Scientist: The target is RimM, a ribosome maturation factor from Thermotogales, possibly just one domain of it. The site combines strands and loops with a few helical residues.

The target sequence: MMRRVEDLLKDKIPYGILSNTHGLNGDLKLYLFSNMPELVEKITEAVAYNESQKKFVIVKFSKVRKASDYFIVHLTGIDTISEAEKLKGFIIYLDKSFFPKSKDGEYYFFEILNAEVYDNAGEFIGIVEDIIETGNNDVIVVKKEKEEVLIPVIERYILKIDKEAKKIIVNMPEWLE

The starting binder, 79 residues long: MIESMDKEDAFDIFGSALPQLFNAFPGIFDDLYERMERIAEKIEEGDEEDYEEIIEELRELFEDLQRYINRLFRRKRFQ

Colleague: Every structure and binding outcome here is computed, not measured. Each variant is compared with the parent sequence, meaning the best design so far.

Scientist: Following D9N, how does the binder compare with the parent sequence?

Colleague: It is predicted to bind worse. D9, in the binder's first helix, forms a salt bridge with target K29 and hydrogen-bonds to target Y31. Neutral asparagine loses both and only grazes target N20, so the charge probably matters.

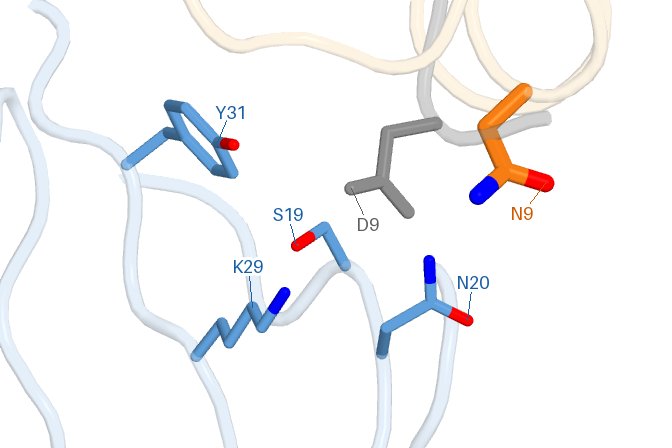
D9N beside target S19, N20, K29 and Y31, with the old side chain gray, the new one orange and target residues blue. In every panel, a dashed line is a polar contact in that particular model; the discussion ignores those that don't recur across predictions.

Scientist: Can the D12F variant out-bind the parent sequence?

Colleague: Yes, it is predicted to. This first-helix position trades a salt bridge with target K88 for packing against target S19, K88 and G89. Covering that surface with a ring may be worth more than the ion pair. Binder A17 and L21 also gain contact with target F33. D12F carries forward.

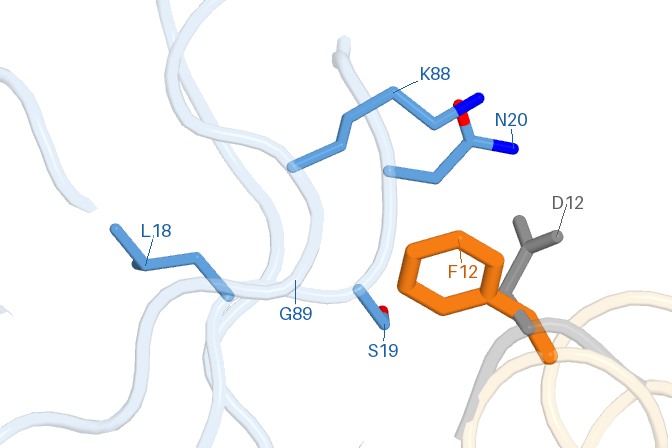
D12F with target S19, K88 and G89.

Scientist: Would L65R disrupt binding?

Colleague: Yes, severely, in the prediction. L65, in the binder's third helix, rests against target F33. With arginine, no reliable bound arrangement emerges, plausibly because a charge is costly in this greasy patch.

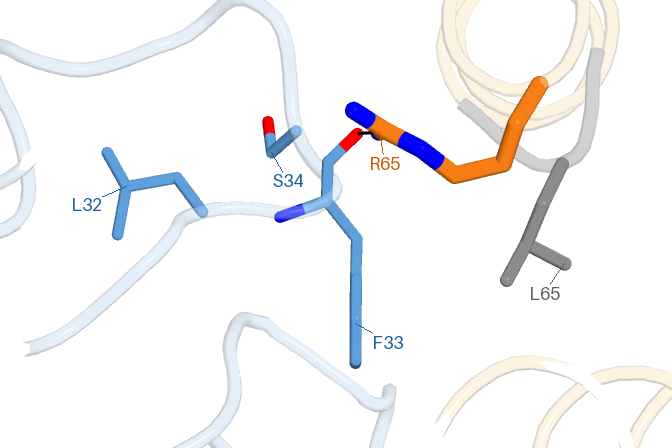
L65R with target L32, F33 and S34.

Scientist: Say we engineer M5F+I13M into the binder. Gain, loss or no real change?

Colleague: A predicted loss. M5, in the binder's opening loop, touches target Y31 and makes a backbone hydrogen bond to target D69; phenylalanine finds no lasting contact. In the first helix, methionine keeps I13's packing on target I17 and Y31 but loses S19. Either mutation could be responsible.

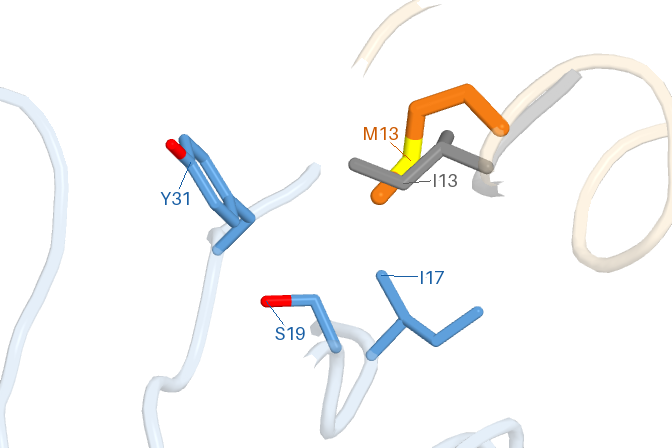
I13M with target I17, S19 and Y31.

Scientist: Is the F78V variant going to bind worse?

Colleague: No, about equally, by prediction. Valine in the binder's tail keeps the backbone hydrogen bond to target G105 and the packing on target Y107 and V153, exchanging I158 for I154 and E155. The ring seems dispensable, but with no gain, the parent sequence stays.

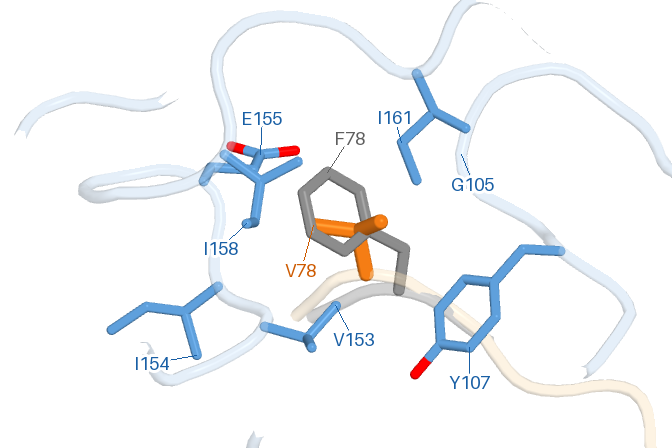
F78V with target G105, Y107, V153, I154, E155 and I158.

Scientist: How does Q20W compare with the parent sequence?

Colleague: Its predicted binding is weaker. Q20, in the first helix, hydrogen-bonds to the target backbone at E51 and G89. Tryptophan reaches target V5, L9, Y49 and Y93 but loses those bonds, and the added hydrophobic contact apparently does not compensate.

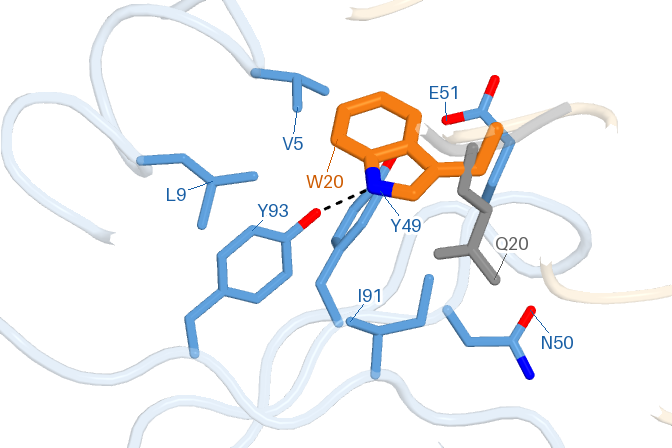
Q20W with target V5, L9, Y49, E51, I91 and Y93.

Scientist: Can D9W+L72M beat the parent sequence?

Colleague: No, it is predicted to fall far short. Tryptophan keeps target Y31 but loses the bonds to target K29 and S19, and binder S4 lets go of target S68 and D69. Methionine, in the third helix, preserves L72's contacts with target F110. Given D9N, I suspect the lost charge, though this pair cannot isolate it.

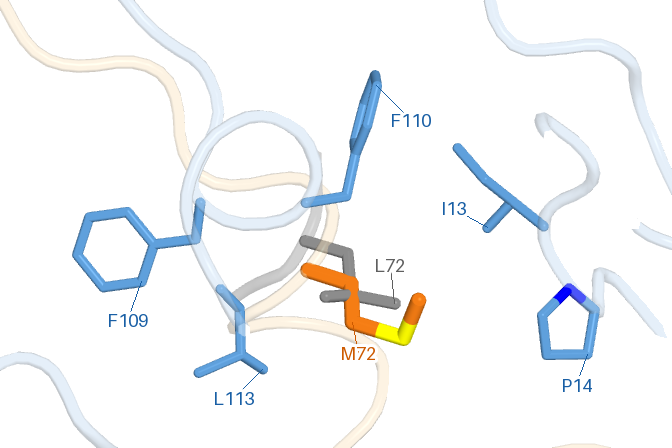
L72M with target F109, F110 and L113.

Scientist: Would Q20V disrupt binding?

Colleague: Yes, the predicted drop is large. Of glutamine's target partners, valine keeps only I91. Like tryptophan, it loses the hydrogen bonds to the target backbone, and it offers less packing in return, which may explain the larger loss.

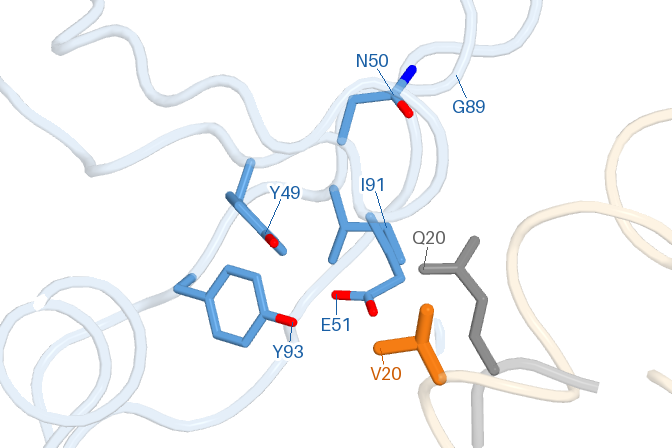
Q20V with target N50, E51, G89 and I91.

Scientist: Say we introduce F73W+F78I. Gain, loss or no real change?

Colleague: A predicted gain, and both carry forward. In the third helix, tryptophan keeps phenylalanine's contacts with target I13, M36 and F99 and adds Y15 and S34. Isoleucine in the tail gives up target I158 but picks up I154, E155 and I161. Both may fit more snugly, though neither can take sole credit.

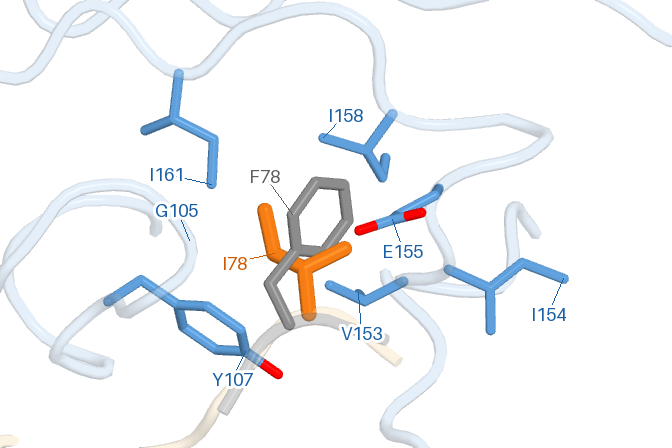
F78I with target G105, Y107, V153, I154, E155 and I161.

Scientist: Is the S4N variant going to bind worse?

Colleague: No, the prediction is about level. Serine's side-chain hydrogen bonds to target S68 and D69 disappear, while the backbone bond to D69 survives. That may be enough for this loop. The parent sequence keeps S4.

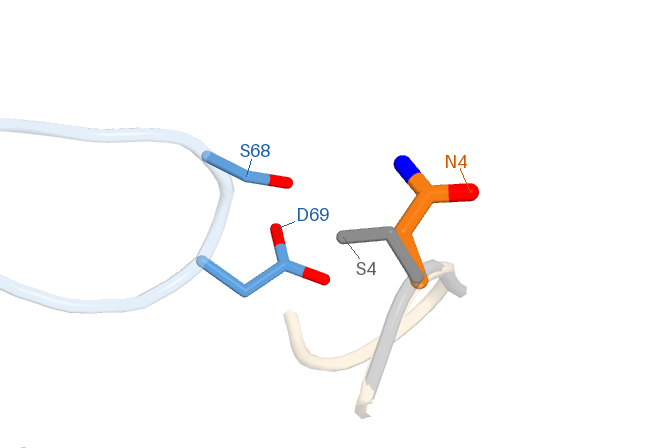
S4N with target S68 and D69.

Scientist: Following W73L+K76Y, how does the binder compare?

Colleague: Predicted binding is far worse, with no dependable placement on the target. Leucine shrinks the side chain lying against target I13, M36 and F99. Tyrosine removes the tail's salt bridges from K76 to target E133 and D138. This variant cannot separate those costs.

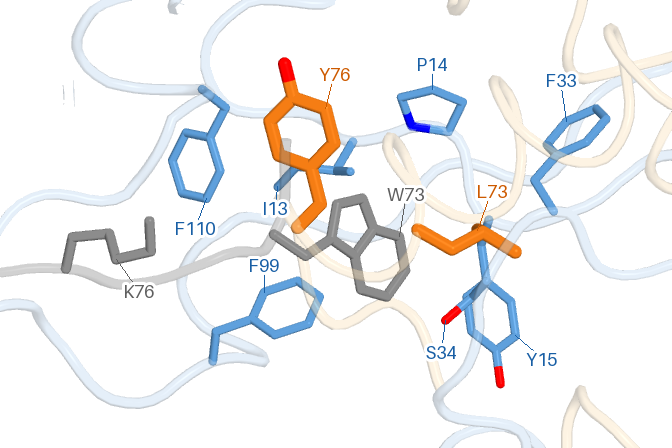
W73L+K76Y laid onto the earlier design's pose, with target I13, P14, Y15, S34 and F99.

Scientist: Can R75M out-bind the parent sequence?

Colleague: No, it is a predicted tie, so R75 stays. This tail arginine packs against target Y108; methionine does too, adding target S102 and E106. The charge seems unnecessary in this parent sequence.

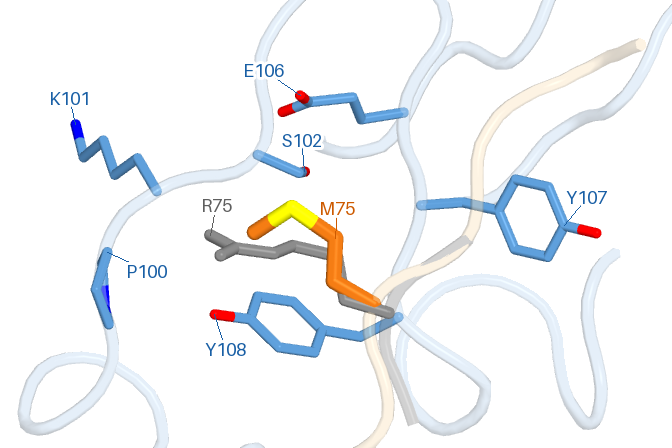
R75M with target S102, E106 and Y108.

Scientist: Would P26E+R71Y disrupt binding?

Colleague: Yes, heavily, according to the prediction. In the third helix, R71 pairs with target D130 and E133 and hydrogen-bonds to the target's I131 backbone; tyrosine merely packs on target F109 and E133. Loop residue P26 only brushes target N114, and glutamate makes no stable contact. Either mutation could contribute.

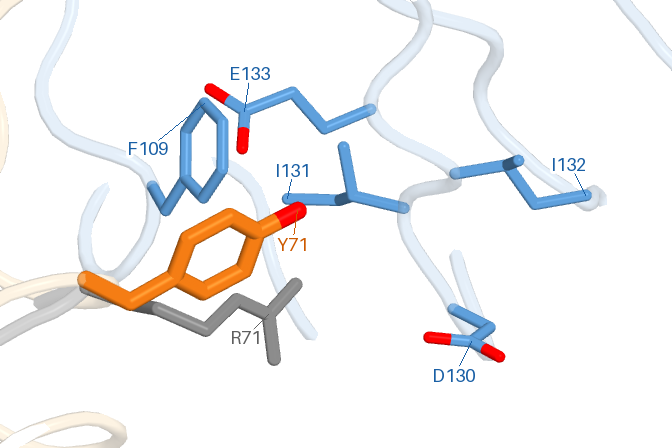
R71Y with target F109, D130, I131 and E133.

Scientist: Say we make K76Y alone. Gain, loss or no real change?

Colleague: A large predicted loss, again without a trustworthy pose. Lysine lays its chain along target Y107 and F109 and offers its charge to target E133 and D138, a pairing tyrosine cannot make. This mutation could account for the W73L+K76Y result, leaving leucine's effect unknown.

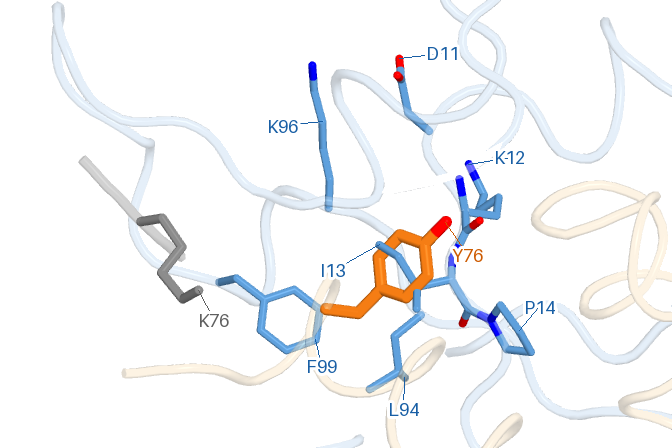
K76Y laid onto the earlier design's pose, with target D11, K12, I13, P14 and F99.

Scientist: Is the P26W variant going to bind worse?

Colleague: Yes, far worse in the prediction. Proline hardly meets the target and tryptophan forms no persistent contact, so direct contacts explain little. Binder I13 loses target S19 and binder N23 loses target E51; perhaps proline's rigidity holds the loop and neighbouring helix in place.

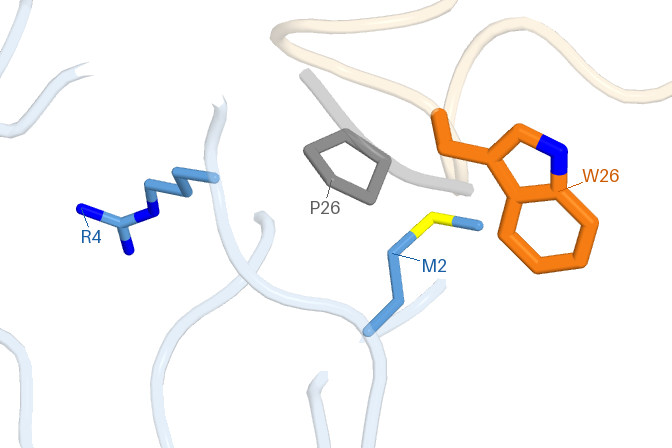
P26W with target M2 and R4.

Scientist: Following R74G, how does the binder compare?

Colleague: It is predicted to bind better, so R74G carries forward. Just past the third helix, arginine has a salt bridge with target E133 and a backbone bond with target F109. Glycine loses both and only skims target N35, M36, Y107 and Y108. Its own contacts do not explain the gain, but its flexibility may let the tail resettle: binder W73 now reaches target P14, and binder R75 reaches target M36.

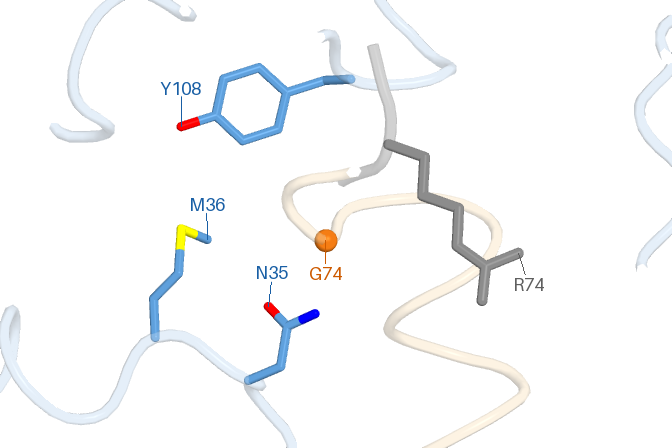
R74G with the old binder laid onto the new pose, beside target N35, M36 and Y108.

Scientist: Can Q20N+K76W out-bind the parent sequence?

Colleague: No, it is predicted to fall short. The shorter asparagine keeps the bond to target G89's backbone but shifts from target E51 and I91 toward N50 and S52. Tryptophan retains target Y107 while losing lysine's contact with target I131 and salt bridge to D138. Both changes could hurt.

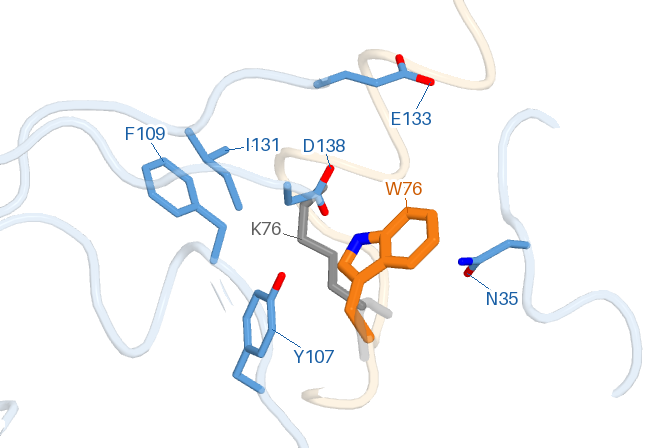
K76W with target Y107, I131, E133 and D138.

Scientist: Which design comes out best overall?

Colleague: The one carrying D12F+F73W+R74G+F78I. It is predicted to bind far better than the start, with a confidently modelled interface.

Its sequence: MIESMDKEDAFFIFGSALPQLFNAFPGIFDDLYERMERIAEKIEEGDEEDYEEIIEELRELFEDLQRYINRLWGRKRIQ

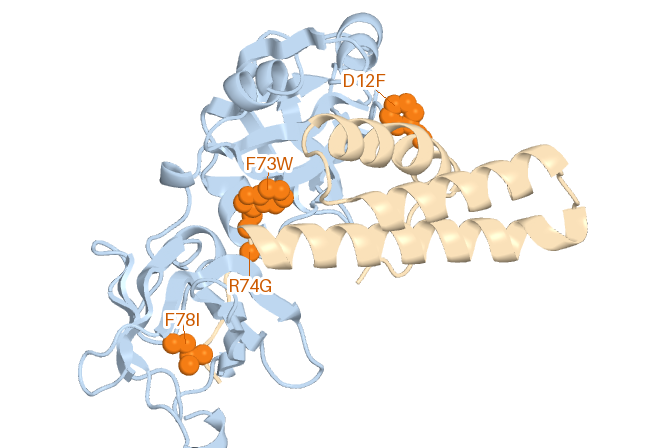
The final complex, with the target pale blue, the binder pale orange and side chains that differ from the start as orange spheres.

Scientist: So what does this target want from a binder?

Colleague: The predictions favor hydrophobic packing flanked by well-placed polar groups. On the binder, that means L65 against target F33, F12 over target S19, K88 and G89, and W73 near target I13 and P14, though W73's benefit appears only together with I78. Keep acidic D9 facing target K29, Q20 bonding to the target backbone, and basic K76 facing target D138, probably with R71 facing target D130.

They also favor glycine at binder position 74 and retaining P26, while positions 4, 75 and 78 tolerate some change. Avoid a charge at 65, and avoid trading the polar groups at 9, 20 or 76 for hydrophobic bulk.